# Reshaping a minibinder against a kringle domain

The binder covers a patch on the kringle domain of mouse hepatocyte growth factor-like protein where loops carrying aspartates, arginines and a proline lie beside aromatic residues on strands.

Target sequence: CIMDNGVSYRGTVARTAGGLPCQAWSRRFPNDHKYTPTPKNGLEENFCRNPDGDPRGPWCYTTNRSVRFQSCGIKTC

Starting design, a helical minibinder of 83 residues: SPNDKEAKKLIKKLKKAIKKLKKYFKQEKKRPTEKVIKKINKTEKKGKKLRKKLEELMKKGVSKKNTIIITILVVALTDLLKQ

Predicted complex (target, then binder):
């Protein structure tokens, strides 16, 4: 389990809990957003991350225009 | 408790900020003006500040009821800001 709501999570899970593939953080299509990957913010590839400290844990924008974002189901303490 | 008193005060303010954000985002979608965008940015900053204060209070200890309320509001805020 991950203690900080998964803010420090740097694993490679790239699918939501609902089975949807994650959109890469570097892309703004199909789901537009204002995040920009940097060396320090950990927004790597299309991996689930928690840049906003969401209490539900790591999440991602999805590649499905109908489901803008979704939690990845990664256990937190 | 003093922490619960303070938490209730900040909860009220955060609820208000969330309501304002929903209203302003709706206005922006209809007619995006610089005035509406400025109000959104200001209210987002206020919401984030209130969240931080509430999370600090939770670390010090608040009632189970207030913990649940704070968590629901933080989730609502994060959903709103992910838009």
């Amino acid at each position: 389990c991950i203690m900080d709501n998964g803010v420090s999570y740097r694993g490679t899970v790239a699918r939501t809990a609902g089975g949807l593939p994650c959109q890469a953080w570097s892309r703004r299509f199909p789901n537009d957003h204002k995040y920009t990957p940097t060396p320090k913010n950990g927004l790597e590839e299309n991996f689930c991350r928690n840049p906003d400290g969401d209490p539900r844990g790591p999440w991602c924008y999805t590649t499905n225009r109908s489901v803008r974002f979704q939690s990845c189901g990664i256990k937190t303490c | 408790s003093p922490n619960d008193k303070e938490a209730k005060k900040l909860i009220k303010k955060l609820k208000k900020a969330i309501k304002k954000l929903k209203k302003y985002f709706k206005q922006e979608k209809k007619r995006p003006t610089e005035k509406v965008i400025k109000k959104i940015n200001k209210t987002e900053k206020k919401g984030k500040k209130l969240r931080k204060k509430l999370e600090e209070l939770m670390k010090k200890g608040v009632s189970k009821k207030n913990t649940i309320i704070i968590t629901i509001l933080v989730v609502a805020l994060t959903d709103l800001l992910k838009q």

All structures and binding effects here are model predictions, and experiments might show otherwise.

At the start, the binder's helix 3 runs along the target loop from D52 to R56 and reaches target W59, Y61, R68 and F69. Binder R51, on helix 2, hydrogen-bonds to that loop's backbone. Each variant is built on the running best, initially the starting design, and compared with it.

## E6Q, K22R, K52A and E55M

Binder E6 and K22 lie on helix 1, and K52 and E55 on helix 2. None keeps a contact with the target. Is this variant predicted to bind more strongly than the running best?

Prediction: No, more weakly. The binder can no longer be placed reliably on the target, which the old contacts do not explain. The starting design stays.

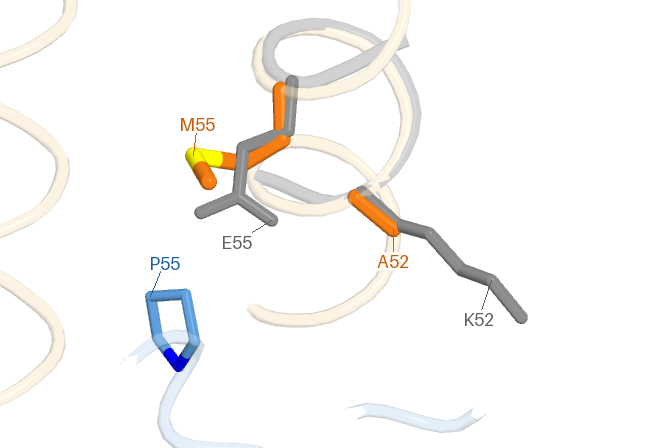
E55M and K52A near target P55, with the old binder laid onto the new pose, old side chains in gray, new ones in orange and target residues in blue. Dashes in these pictures mark polar contacts in a single prediction; a bond that most other predictions lack is treated as absent in the text.

## K5R, E34S, K59A and V75N

Binder V75, on helix 3, rests against target P55 and R56, while K5 (helix 1), E34 and K59 (helix 2) have no lasting partners. In which direction does predicted affinity move with these changes?

Prediction: Slightly upward, and all four carry forward. N75 keeps target R56 but leaves P55, which binder R51 and E55 now touch. Binder E28 gains a salt bridge to target K34. Target D54 loses its hydrogen bond to binder T78, but also its closeness to the like-charged binder D79. Better charge pairing may help, though no single change can be credited.

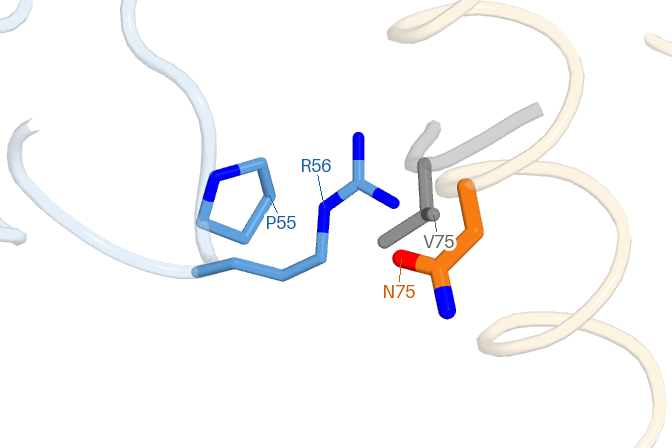
V75N beside target P55 and R56.

## K82N

Binder K82, on helix 3, forms salt bridges with target D52 and D54, lies against W59 and F69, and makes backbone hydrogen bonds with Y61 and R68. It also sits near the positive target R56. Is K82N expected to be affinity-enhancing, affinity-reducing or affinity-neutral?

Prediction: Strongly affinity-reducing. No dependable bound arrangement emerges, and K82 stays. Asparagine is short and uncharged, so it probably cannot stretch across the aromatic rings or satisfy the aspartates.

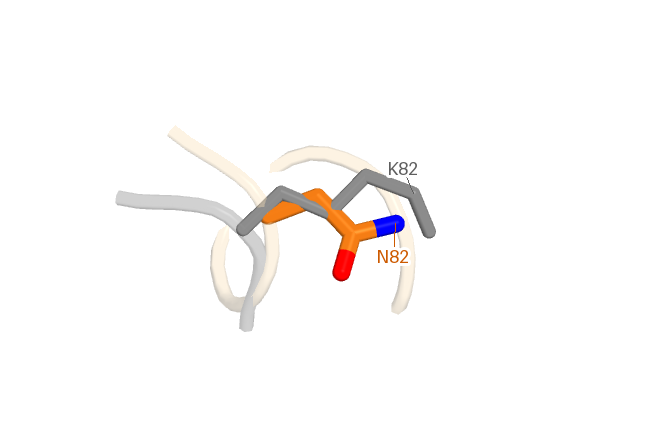
K82N, with the old binder laid onto the new pose.

## L77F

Binder L77 sits on helix 3 without a persistent target contact. Is the L77F variant a stronger binder than the running best in the model?

Prediction: Yes, far stronger, and F77 carries forward. It has no persistent target contact either, so contacts do not explain the gain. The larger aromatic side chain may improve the binder's own packing and steady helix 3.

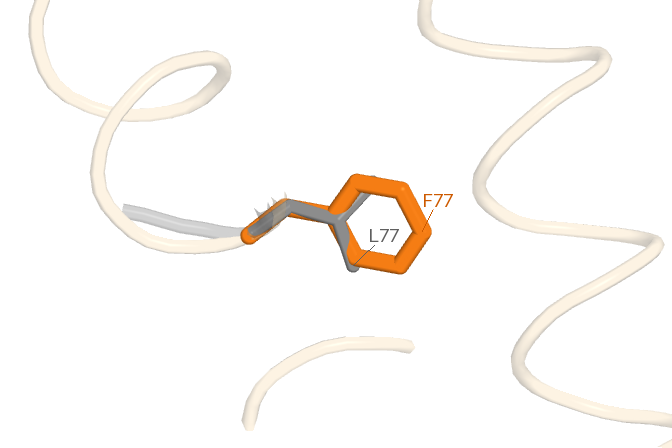
L77F on the binder.

## E55D, N75Q and T78Y

Binder E55, on helix 2, touches target P55. On helix 3, N75 meets target R56 and T78 meets target D54. Which way does computed affinity move?

Prediction: Nowhere; it stays about level, and the changes are dropped. Y78 spreads over target D52 through P55, and Q75 adds a backbone hydrogen bond with target R56, but D55 loses contact. Binder K48 gains a hydrogen bond to the target D52 backbone, while binder R51 loses its bonds to that loop. Gains and losses plausibly cancel.

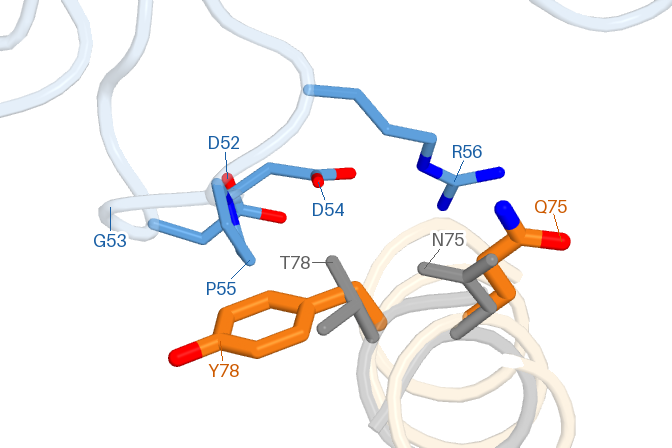
T78Y and N75Q beside target D52, G53, D54, P55 and R56.

## R51K, N75D, T78Y and K82F

Binder R51 hydrogen-bonds to the backbone of target D52 and G53, while N75 and T78 touch target R56 and D54, respectively. Binder K82 pairs with the target aspartates amid W59, Y61 and F69. Is this set predicted to enhance affinity, reduce it or leave it alone?

Prediction: It reduces affinity greatly and is discarded. The binder's placement becomes uncertain. Losing K82 is a likely cause, as with K82N, since phenylalanine offers the aspartates no positive charge, but the other changes may contribute.

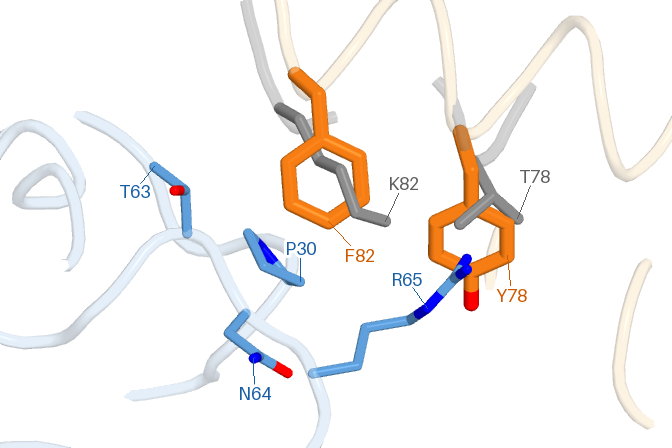
K82F and T78Y with target P30, T63, N64 and R65, the old binder laid onto the new pose.

## R5K, S34T, I37K and N75I

Binder N75 lies against target R56, whereas R5 (helix 1), S34 and I37 (helix 2) make no regular contact. Is this variant expected to bind more strongly than the running best?

Prediction: No, more weakly, so it is set aside. I75 touches target P55 and R56, while binder R51 and E55 lose P55. Binder A59 and T78 pick up target I2 and D52, respectively, and binder D79 again approaches target D54. This partly restores the arrangement seen with V75, suggesting that a branched, nonpolar residue here seats the loop less well, although N75I is not tested alone.

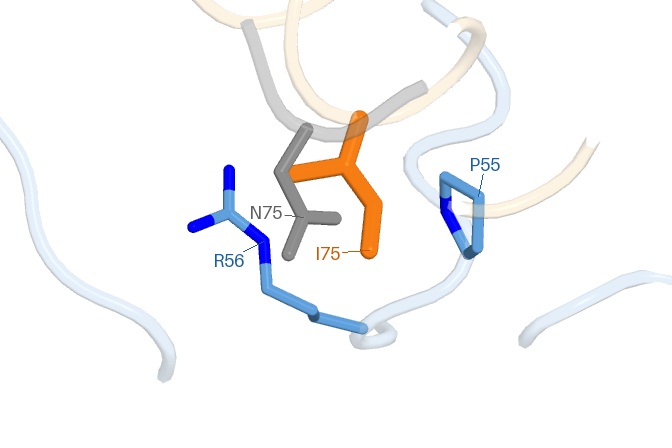
N75I beside target P55 and R56.

## K15R, E55Q and N75H

Binder K15, on helix 1, has no lasting target partner. Binder E55 touches target P55, and N75 touches target R56. In which direction does modelled affinity move?

Prediction: Upward, and all three changes carry forward. H75 lies against target R56, Q55 only grazes target P55, and R15 remains out of contact. A histidine ring can stack on arginine's flat charged group, which may help, but the contacts neither clearly explain the gain nor single out its source.

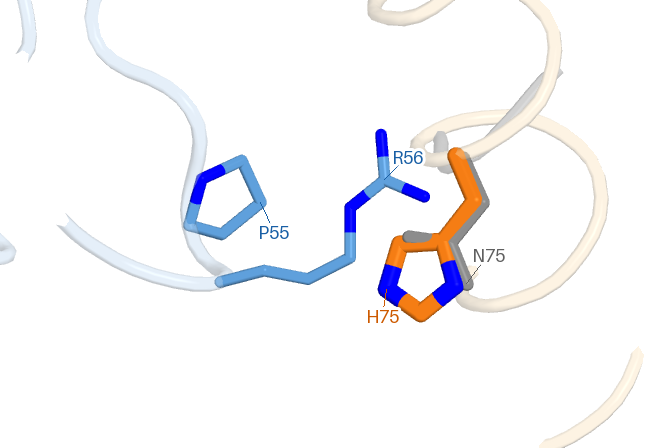
N75H beside target P55 and R56.

## K22R, E28N and H75W

On the binder's helix 1, K22 has no regular contact and E28 forms a salt bridge with target K34. Binder H75 rests on target R56. Does the model class these changes as affinity-enhancing, affinity-reducing or affinity-neutral?

Prediction: Affinity-neutral, so the running best stands. W75 still meets target R56, with no evident benefit from its larger ring. N28 loses the salt bridge, but binder E44 pairs with target K34 instead and may compensate.

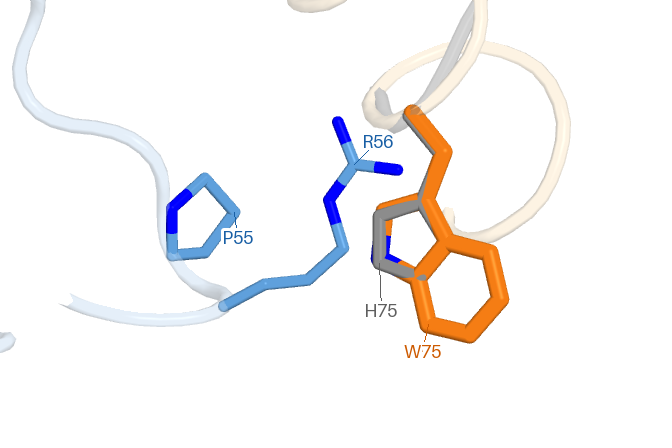
H75W beside target P55 and R56.

## T78S

Binder T78, on helix 3, sits against target D54. Serine keeps its hydroxyl and omits its methyl group. Is the T78S variant predicted to be a stronger binder than the running best?

Prediction: Yes, slightly stronger, and S78 is kept. It still touches target D54, and binder H75 gains a backbone hydrogen bond with target R56. A subtle resettling of the helix may be responsible. Simple crowding is less convincing, since a variant with the much larger Y78 is tolerated.

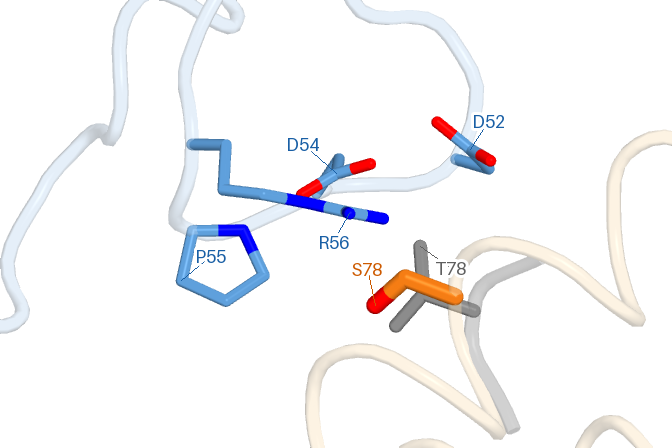
T78S beside target D52, D54, P55 and R56.

## I37K, H75N and S78T

Binder I37, on helix 2, has no stable target contact. H75 touches target R56 and shares a backbone hydrogen bond with it, and S78 meets target D54. Which way does predicted affinity go?

Prediction: It stays roughly put, and the running best is retained. N75 and T78 keep the same neighbours, but the hydrogen bond disappears, as does binder R51's packing against target G53. Any preference for H75 and S78 appears modest or dependent on context.

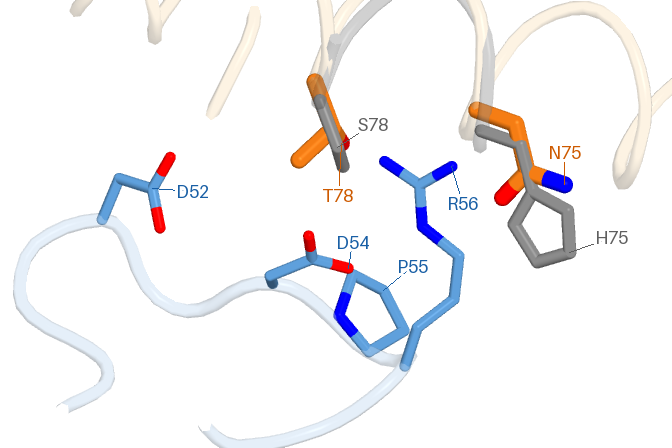
S78T and H75N beside target D52, D54, P55 and R56.

## A59K

Binder A59, on helix 2, makes no sustained target contact, and this change restores the original lysine. Is its computed effect affinity-enhancing, affinity-reducing or affinity-neutral?

Prediction: Affinity-neutral, so A59 stays. K59 finds no partner either, which probably explains the tolerance. Binder K82 stops packing against target Y61 at no apparent cost.

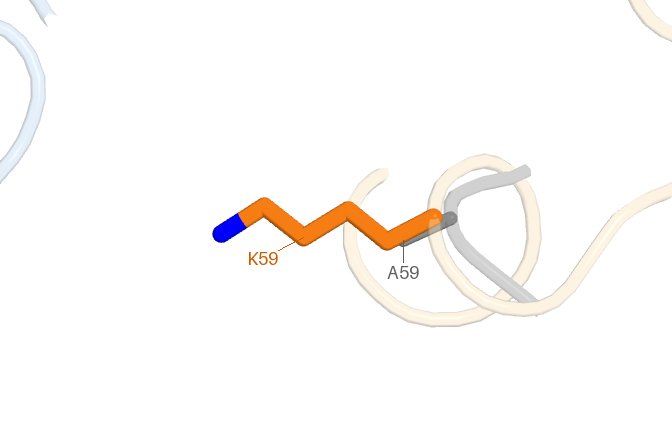
A59K on the binder.

## V74I, H75I and S78T

Along the binder's helix 3, V74 touches target P55, H75 touches and hydrogen-bonds with target R56, and S78 meets target D54. Does this variant bind more strongly than the running best in the model?

Prediction: No, more weakly, and it is not kept. I74 and I75 merely brush their target neighbours, and the hydrogen bond is gone. T78 keeps target D54, while binder R51 loses its packing against target G53. Because S78T also occurs in a neutral variant, suspicion falls on the isoleucines, whose branched shapes may fit this loop poorly.

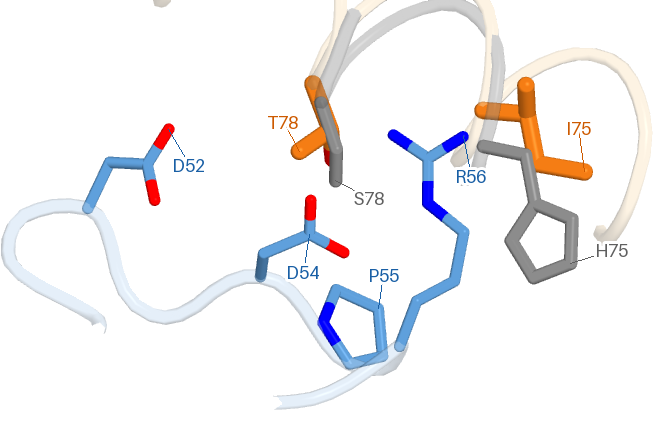
S78T and H75I beside target D52, D54, P55 and R56.

## E28N, K52S and H75D

Binder E28 pairs with target K34, K52 on helix 2 has no lasting contact, and H75 engages target R56. In which direction is affinity expected to move?

Prediction: Nowhere appreciable, leaving the running best in place. D75 trades the backbone hydrogen bond for a salt bridge with target R56. N28 releases target K34, which gains a backbone hydrogen bond with binder L81. Binder R51 and S78 lose their packing against target G53 and D54, respectively. The new interactions may simply offset the losses.

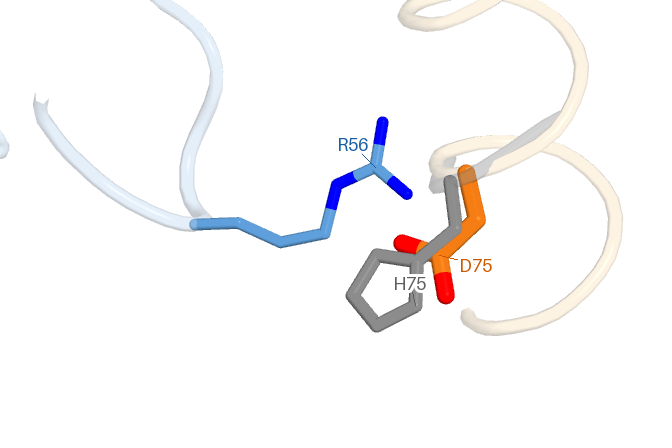
H75D beside target R56.

## K8R, A17V and E28N

All three positions lie on the binder's helix 1, and only E28 holds a target contact, its salt bridge with K34. Are these changes predicted to be affinity-enhancing, affinity-reducing or affinity-neutral?

Prediction: Affinity-neutral, and they are not adopted. None of the new side chains keeps a target contact. Binder L81 gains a backbone hydrogen bond with target K34, while binder Q55 leaves target P55 and binder Q83 loses its backbone bond with target R68. The E28 salt bridge seems replaceable, perhaps because K34 finds another partner in every E28N variant.

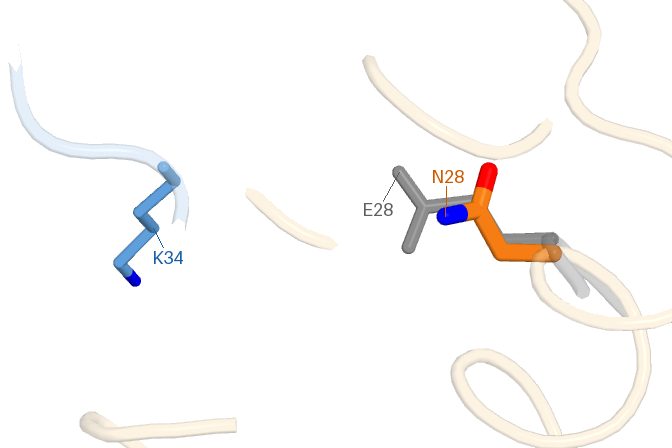
E28N beside target K34.

## What this target wants from a binder

The overall best is the design that emerges from the T78S variant. It carries K5R, K15R, E34S, E55Q, K59A, V75H, L77F and T78S, has a confidently modelled interface, and is predicted to bind far better than the start.

Final sequence: SPNDREAKKLIKKLRKAIKKLKKYFKQEKKRPTSKVIKKINKTEKKGKKLRKKLQELMAKGVSKKNTIIITILVHAFSDLLKQ

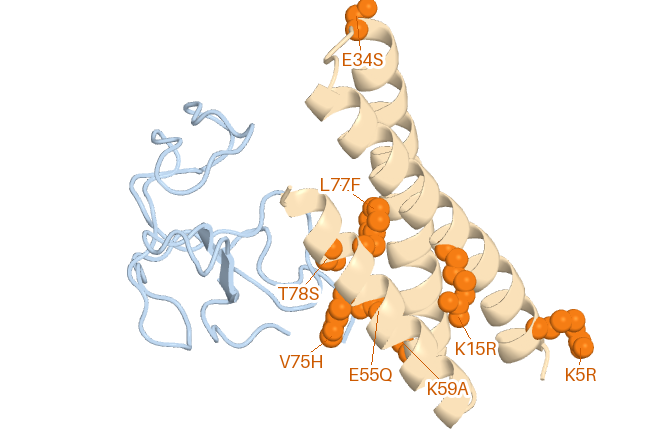
The whole final complex, with the target in pale blue, the binder in pale orange and side chains that differ from the start as orange spheres.

The predictions favor a lysine at binder position 82, long enough to lie across target W59, Y61 and F69 and charged to pair with D52 and D54. Around it, the best design grips the target loop with an arginine at 51 for backbone hydrogen bonds, a valine at 74 against P55 and an aspartate at 79 paired with R56. Of these supporting positions, 51 and 74 change only alongside others, and 79 is never varied.

Phenylalanine at binder position 77 brings a large predicted gain without steadily touching the target, and serine at 78 has a slight edge over threonine. Position 75 faces target R56 with histidine in the best design, although variants with asparagine, glutamine, tryptophan or aspartate there can hold level.

The predictions argue most strongly against replacing binder K82 and, more tentatively, against isoleucine at 75. They also show no reliable reward for adding a contact, since a gain in one place often comes with a loss nearby.